# A nanobody at a strand of GDP-mannose pyrophosphatase

A valine on an exposed strand of bacterial GDP-mannose pyrophosphatase, our target, offers a partner both a greasy side chain and a backbone to pair with. The starting nanobody lays CDR3 along that strand, with CDR2 beside it.

Target: MIRHPGAAAVVPMLDDPASPDPRVLLIHQFRHAANGFLWEVPAGTLGPEEAPDDCARRELAEEAGMEASRLTRLTTIYTTPGFTDERIHLYLAAGLTPVALAPEADEFITVHEKRWSEVGRMIRTGKIRDGKSLCALMHVNCFVRHA

Starting nanobody: QVQLVESGGGLVQAGDSLRLSCAASGRTFSDHSMGWFRQALGKEREFVAVISWSSEITYYTDSVKGRFTISRDNAKNTVYLQMNSLKPEDTAVYYCARLPPDVIYIRGGSRAVDYWGQGTQVTVSS

Backbone model:
């Protein structure tokens, strides 16, 4: 079994999730494993002794340049339990405020503002193929927007 | 084709203020986030500020936060950078940038910028 420290991922909502067509932030970044760019929610590996909610806030700031006044836990998923014990803790972030980002980074990331309706089309047509992002986005759609 | 034309640069003293303007051509200005980058002599072009297409979201690099303010006027197809409390470290060529549709921020470089302006020199003497 491959051991993994775990990760957190966060759906950054600019509007009330229950509104008719809320805006969400997605990142577009190159992934060597996919040999191409993927659409993802902000996410990253837990640091030593880092709580999942602290990781979610840190990754939101680092990858999407946002601080959240509200952070709600959605669920926790196993990624591939046949090979690894990796778990990803999924969150919803609201009350977003821009923060300054470190300008120097090893990875190239663009941050995009998407209407929820466009995200739905991206999922249907296979543009979003990242597992944790699909889980988080669909969880919001099914249980937060339509609760 | 989009053209971006910067103005307002110049030579000033430390502590002074300047306001840069960037006039954009084209019909789709309001659909794009706009930004400012700068390049000091011998350095790579670095991010300074961006304002989203909706004008609701602004980002700033750490070294200018609290001193610089980005704004836009969609009726005039113009983006502005108000630079207060200027320091010699702010000396650079300042470039206006248009981002691709729906992009509100670029991390890790300038490679995703759609169109660049010609640049305007800002020199801050001590």
């Amino acid at each position: 079994m491959i051991r993994h420290p775990g990760a957190a991922a966060v759906v950054p909502m600019l509007d009330d999730p229950a509104s008719p067509d809320p805006r969400v932030l997605l990142i577009h970044q190159f992934r060597h494993a996919a040999n191409g760019f993927l659409w993802e929610v902000p996410a990253g590996t837990l640091g030593p002794e880092e709580a999942p909610d602290d990781c979610a806030r840190r990754e939101l700031a680092e990858e999407a340049g946002m601080e959240a006044s509200r952070l709600t836990r959605l669920t926790t998923i196993y990624t591939t339990p046949g090979f690894t014990d990796e778990r990803i803790h999924l969150y919803l972030a609201a009350g977003l405020t821009p923060v300054a980002l470190a300008p120097e980074a090893d990875e190239f990331i663009t941050v995009h503002e998407k209407r929820w309706s466009e995200v739905g089309r991206m999922i249907r047509t296979g543009k979003i193929r990242d597992g944790k992002s699909l889980c988080a986005l669909m969880h919001v759609n099914c249980f937060v927007r339509h609760a | 084709q989009v053209q971006l034309v910067e103005s307002g640069g110049g030579l000033v003293q430390a502590g002074d203020s300047l306001r840069l303007s960037c006039a954009a051509s084209g019909r789709t200005f309001s659909d794009h986030s706009m930004g400012w980058f700068r390049q000091a002599l011998g350095k790579e072009r670095e991010f300074v500020a961006v304002i989203s297409w909706s004008s609701e979201i602004t980002y700033y690099t750490d070294s200018v936060k609290g001193r610089f303010t980005i704004s836009r006027d969609n009726a005039k197809n113009t983006v502005y950078l108000q630079m207060n409390s200027l320091k010699p470290e702010d000396t650079a060529v300042y470039y206006c940038a248009r981002l691709p549709p729906d992009v509100i921020y670029i991390r890790g470089g300038s490679r995703a910028v759609d169109y660049w302006g010609q640049g305007t020199q800002v020199t801050v003497s001590s």

Numbering is sequential along each chain, not by an antibody scheme. Every effect here is judged from a predicted complex, so structures and outcomes alike are computed, not measured. Each step changes the baseline, the best binder so far, and is carried forward only where stated.

## CDR3 along the strand

Step 1 is Trp53Lys/Val103His/Ala112His. The original residues rest, respectively, on target Glu113, on Thr110 and His112, and on Phe108. Predicted binding suffers badly. No reliable pose emerges; losing nonpolar contacts may matter, but the changes cannot be separated.

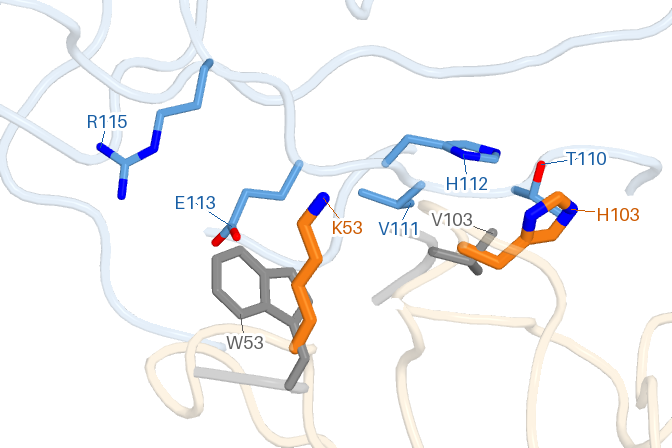
Val103His and Trp53Lys near target Thr110, His112 and Glu113, with old side chains gray, new ones orange and target residues blue. Each close-up shows one of several predicted models, with close polar atoms joined by dashes; the text counts only contacts that most of the models share.

Step 2, Tyr105Arg, replaces a ring that lies against target Leu101 and Val111 while its backbone pairs with Val111. Predicted affinity is reduced. Arginine keeps these contacts and reaches target Gly65, but its charge probably suits this greasy patch poorly.

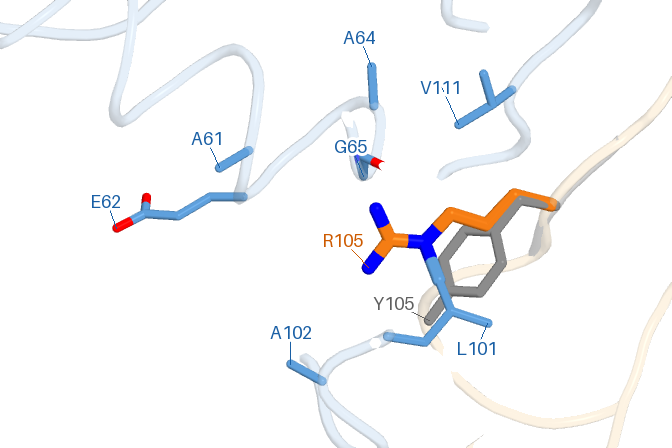
Tyr105Arg near target Gly65, Leu101 and Val111.

Step 3 is Ile104Met. The isoleucine touches target Leu25 and Val111 and also pairs with the Val111 backbone. The computed call is weaker binding. Methionine retains all this and adds target Glu113, so contacts alone do not explain it; perhaps a flexible chain holds the strand less well than a β-branched one.

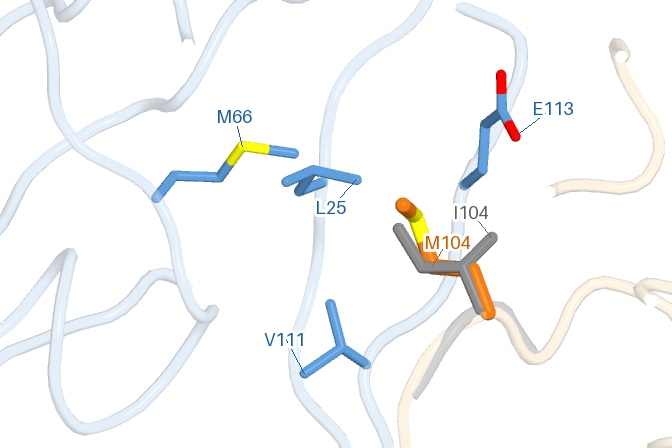
Ile104Met among target Leu25, Val111 and Glu113.

## CDR2 and the ends of the paired segment

Step 4 is Glu56Gln/Thr58Ile/Tyr59Val/Asp102Ser. Glu56 and Asp102 form salt bridges with target Arg23 and Lys114, Thr58 grazes target Pro98, and Tyr59 hydrogen-bonds to the target's Ala64 backbone. Against the baseline, the variant likely loses on binding. Its placement is uncertain, plausibly because the charges and the tyrosine hydroxyl disappear together.

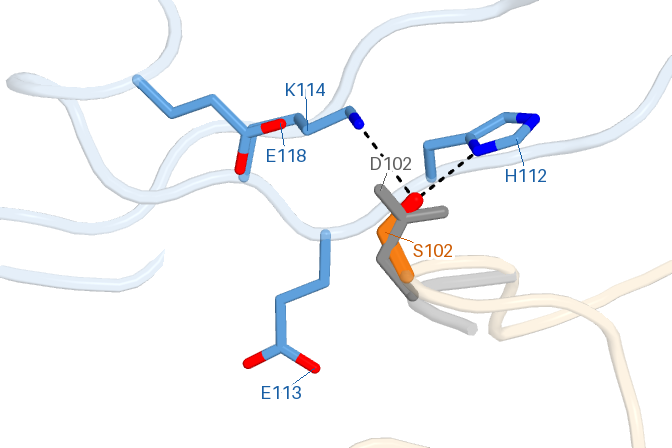
Asp102Ser near target His112, Lys114 and Glu118.

Step 5 is Ile104Asp/Arg107Gly/Ala112Val. Ile104 sits on target Leu25 and Val111, Arg107 bonds to the backbones of target Glu62 and Ile109, and Ala112 meets target Phe108. Modelled binding suffers severely. There is no dependable pose, though a carboxylate among greasy residues and the loss of arginine's reach are both suspects.

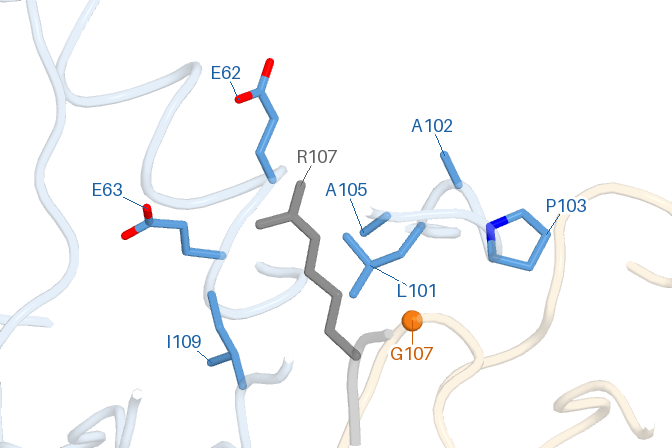
Arg107Gly near target Glu62 and Ile109, with the variant laid onto the earlier design's pose.

Step 6 is Glu56Asp/Tyr105Leu/Gly108Asn. Glu56 pairs with target Arg23, Tyr105 covers target Leu101 and Val111, and Gly108 skims the target around Glu107. Predicted affinity is greatly improved, and this becomes the baseline.

Asp56 keeps the salt bridge, Leu105 keeps the tyrosine's partners, and Asn108 settles against target Glu107 and Phe108. Binder framework residues Phe47 and Thr61 now engage target Leu101. The smaller leucine may let the framework approach, although this step isolates no single change.

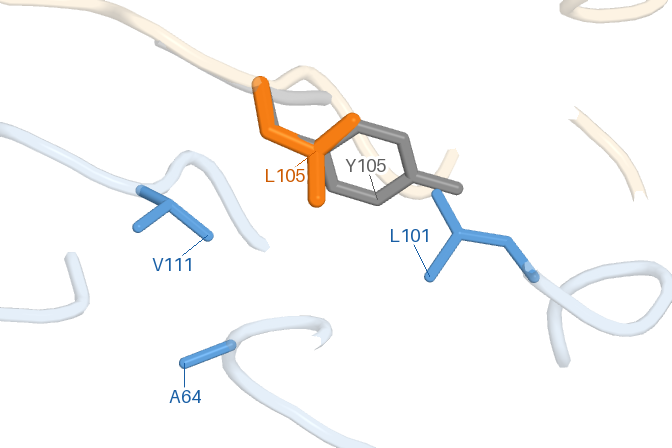
Tyr105Leu beside target Ala64, Leu101 and Val111.

Step 7 is Asp102Arg/Asn108Asp/Gly109Gln. Asp102 bridges to target Lys114 but lies near the like-charged Glu118, Asn108 touches target Glu107 and Phe108, and Gly109 has no steady partner. The prediction calls for weakened binding. Arg102 trades Lys114 for a salt bridge with Glu118, Asp108 leaves Glu107, and binder Ile106 loses target Thr110. Repulsion between Asp108 and the acidic target loop could contribute.

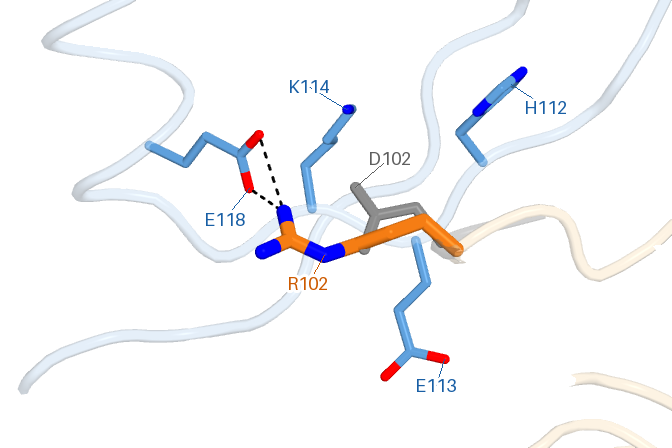
Asp102Arg near target Lys114 and Glu118.

## Around the target's Pro98 and Leu101

Step 8, Thr58Lys, alters a residue that only brushes target Pro98. It likely ties with the baseline on binding. Lysine is just as detached, which suggests little depends on this side chain.

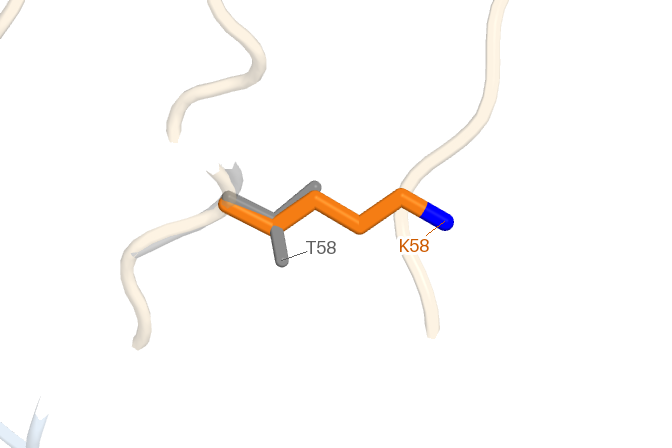
Thr58Lys, with no target residue close enough to draw.

Step 9 is Trp53Lys/Tyr59Phe/Asp102Val/Leu105Ile. The original residues hold, respectively, target Glu113, the Ala64 backbone, Lys114, and the Leu101–Val111 patch. Binding is expected to suffer greatly. No trustworthy pose remains to inspect, but Phe59 lacks the bonding hydroxyl and Val102 cannot form a salt bridge.

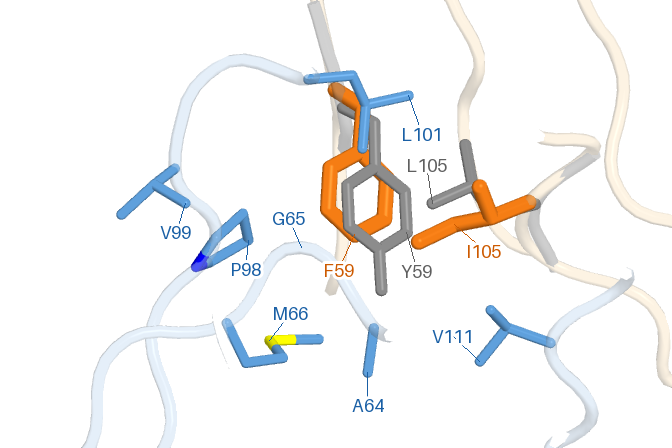
Tyr59Phe and Leu105Ile near target Ala64, Pro98, Leu101 and Val111.

Step 10, Ser110Leu, concerns a residue with no lasting target contact. Computed affinity is essentially unchanged. Leucine finds no partner either, and a new contact between binder Asp62 and target Ala100 brings no evident gain.

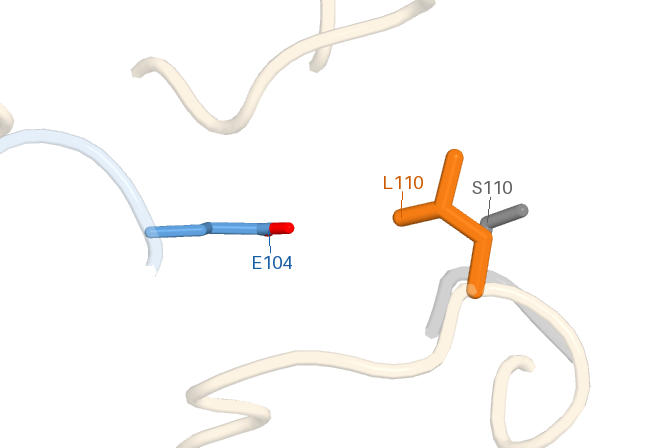
Ser110Leu near target Glu104.

Step 11, Ile57Phe, enlarges a side chain resting on target Leu14 and Met66. The modelled verdict is weaker binding. The ring also reaches target Pro98, but binder Tyr59 loses its hydrogen bond to target Ala64. The extra bulk probably displaces that neighbour.

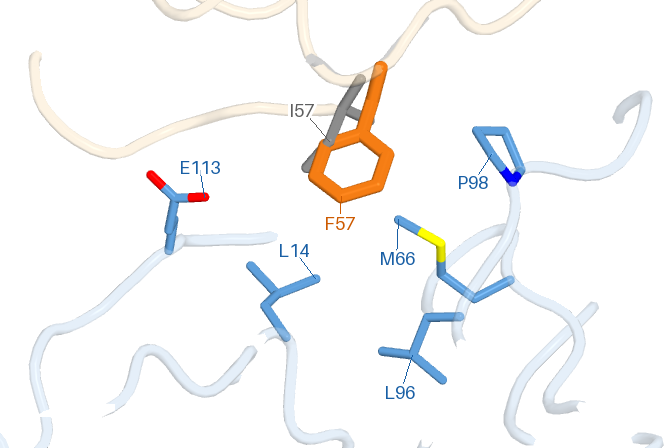
Ile57Phe among target Leu14, Met66 and Pro98.

## Beside the target's Val111 and Glu113

Step 12, Ile104Leu, moves the branch point of the side chain touching target Leu25 and Val111. Against the baseline, it likely loses on binding. Leucine keeps Val111 but lets go of Leu25. Taken with methionine's result, this suggests that isoleucine's shape matters beyond its greasiness.

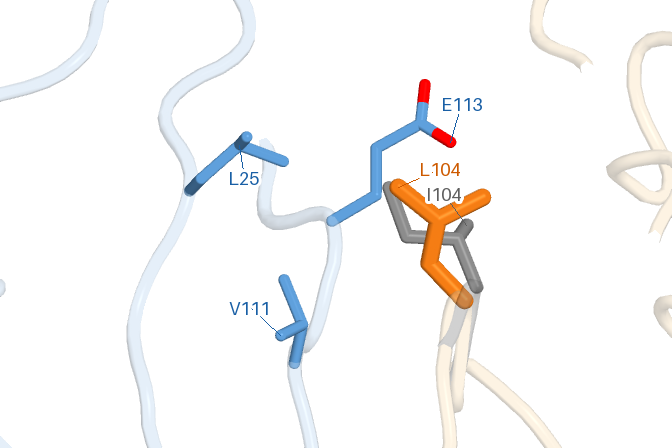
Ile104Leu beside target Leu25 and Val111.

Step 13, Ser52Asn, alters a CDR2 residue that has no regular partner on the target. Predicted binding improves, and this becomes the baseline. Asparagine hydrogen-bonds to target Glu113, probably because its amide reaches farther than serine's hydroxyl. Binder Asn108 and Ala112 also gain contacts with target Ala105 and Phe108, respectively.

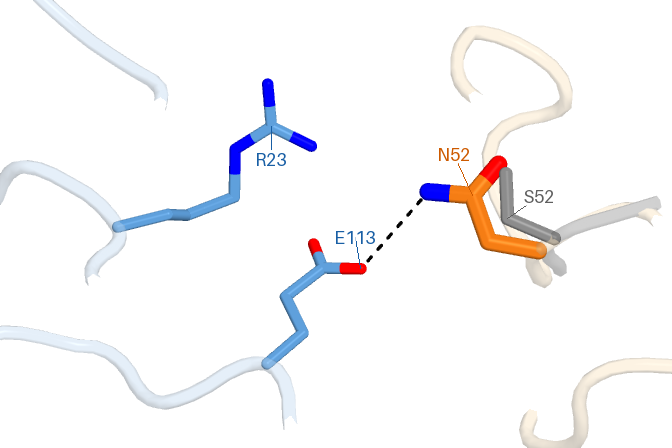
Ser52Asn near target Arg23 and Glu113.

## CDR3 and the target's acidic loop

Step 14 is Thr58Ser/Pro101Arg/Leu105Phe/Gly109Leu. Thr58 and Pro101 graze target Pro98 and His112, Leu105 nestles against target Leu101 and Val111, and Gly109 is unengaged. Expected affinity is sharply reduced. The new residues keep similar contacts, but binder Tyr60 and Asp62 lose their backbone bonds to target Leu101. A ring at 105 may hold the framework away, though the other changes could share the blame.

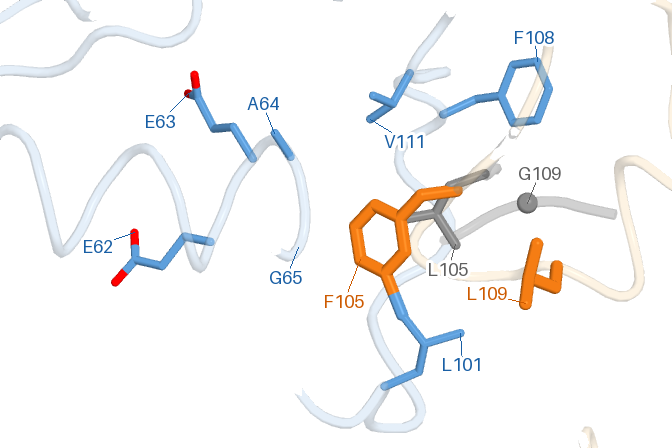
Leu105Phe and Gly109Leu, with target Leu101, Phe108 and Val111.

Step 15, Arg111Glu, reverses a binder charge that makes no steady contact in the baseline. The computed call is about the same binding. Glutamate is likewise unpartnered, and binder Ala112 slips off target Phe108 at no apparent cost.

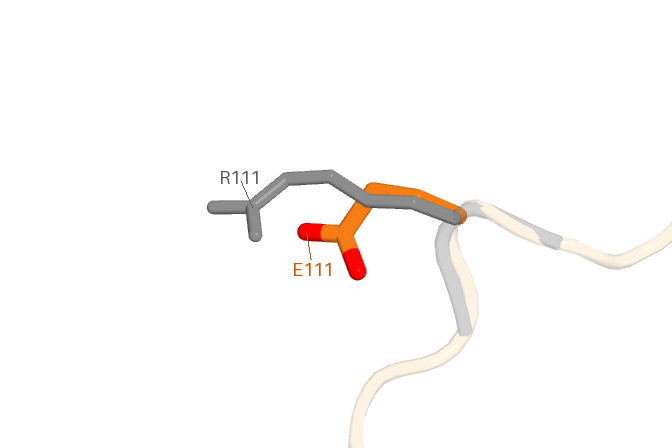
Arg111Glu, with no target residue within drawing range.

Step 16 is Val103Ser/Leu105Tyr/Arg107Ala. Val103 lies on target Thr110 and His112, and Leu105 on target Leu101 and Val111. Arg107 bridges to target Glu104 and bonds to the backbones of target Glu62, Ala102 and Ile109. This variant likely loses heavily on binding.

Ser103 and Ala107 hardly reach the target, Tyr105 no longer pairs with the Val111 backbone, and framework contacts with target Leu101 fall away. The damage is probably shared between the strand and the loop.

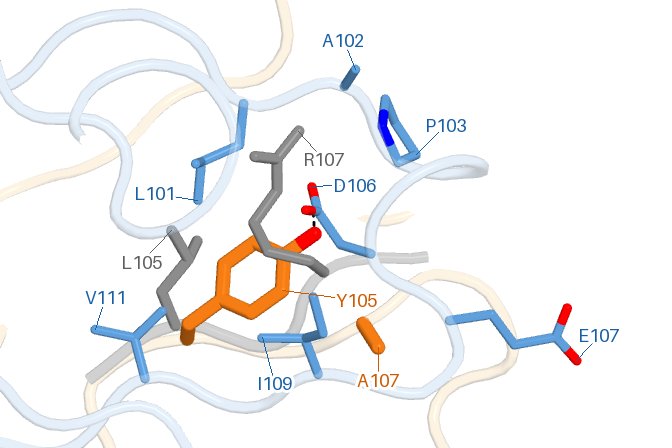
Arg107Ala and Leu105Tyr near target Leu101, Ala102, Ile109 and Val111.

Step 17 is Asn52Asp/Asp102Glu/Ile104Leu/Leu105Ile. Asn52 bonds to target Glu113, Asp102 bridges to target Lys114, and Ile104 and Leu105 flank target Val111. Predicted binding suffers badly. No convincing pose is found. Ile104Leu is already unfavorable alone, and Asp52 would put a negative charge beside Glu113.

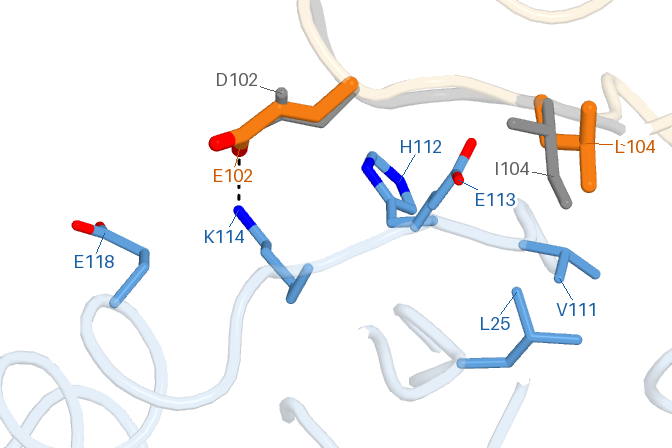
Asp102Glu and Ile104Leu near target Leu25, Val111 and Lys114.

Step 18 is Asp56Glu/Asn108Gly/Ser110Leu/Arg111Glu. Asp56 pairs with target Arg23, Asn108 touches target Glu104, Ala105 and Glu107, and Ser110 and Arg111 have no steady partners. Predicted affinity is improved, and this becomes the baseline.

Glu56 keeps the salt bridge, Gly108 and Glu111 only skim the target, and Leu110 stays free. These contacts do not explain the gain. With positions 56 and 108 back at their starting residues, Leu105 looks the likeliest source of the advance in step 6.

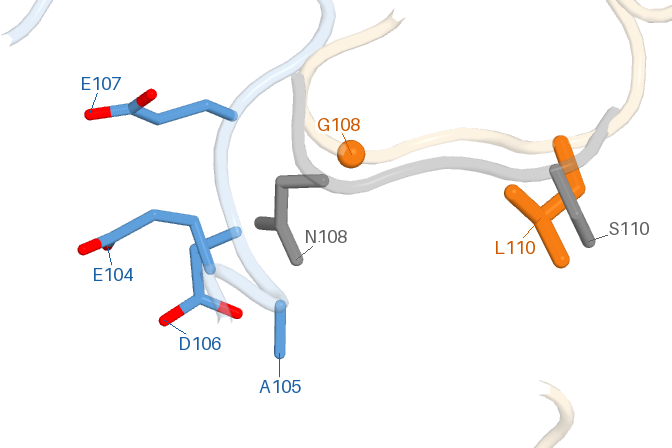
Asn108Gly and Ser110Leu beside target Glu104, Ala105 and Glu107.

## The whole interface

Step 18 gives the best design overall. It carries Ser52Asn/Tyr105Leu/Ser110Leu/Arg111Glu relative to the start and is predicted to bind far better, in a confidently modelled pose.

Final nanobody: QVQLVESGGGLVQAGDSLRLSCAASGRTFSDHSMGWFRQALGKEREFVAVINWSSEITYYTDSVKGRFTISRDNAKNTVYLQMNSLKPEDTAVYYCARLPPDVILIRGGLEAVDYWGQGTQVTVSS

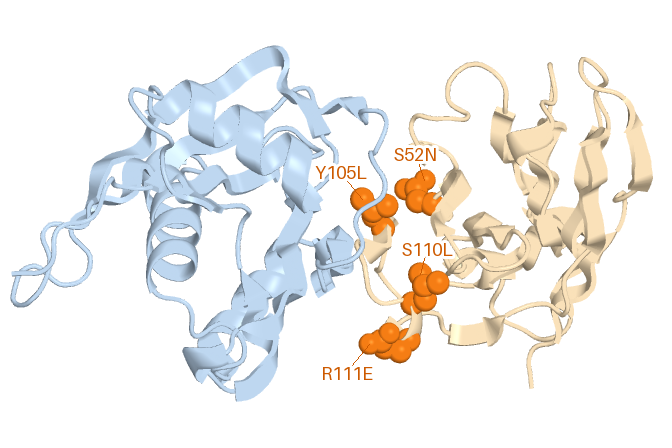
The final complex, with the target pale blue, the binder pale orange and side chains that differ from the start as orange spheres.

The predictions favor a CDR3 that pairs with the target's strand from Ile109 to Glu113. Binder position 104 prefers isoleucine against target Leu25 and Val111. Position 105 appears to prefer leucine, leaving the framework room to meet target Leu101. The best design also keeps Val103, Asp102 facing target Lys114, and Arg107 reaching target Glu104 and nearby backbone, although these are only ever changed alongside other residues.

In CDR2, the predictions favor asparagine at 52 for target Glu113 and isoleucine at 57 for target Leu14 and Met66. Trp53, an acid at 56 for target Arg23, and the Tyr59 hydroxyl for target Ala64 persist in every improved design. Binder positions 58, 110 and 111 seem tolerant. The choices to avoid are methionine or leucine at 104, arginine and probably rings at 105, and a ring at 57, since touching more of this target does not by itself raise predicted affinity.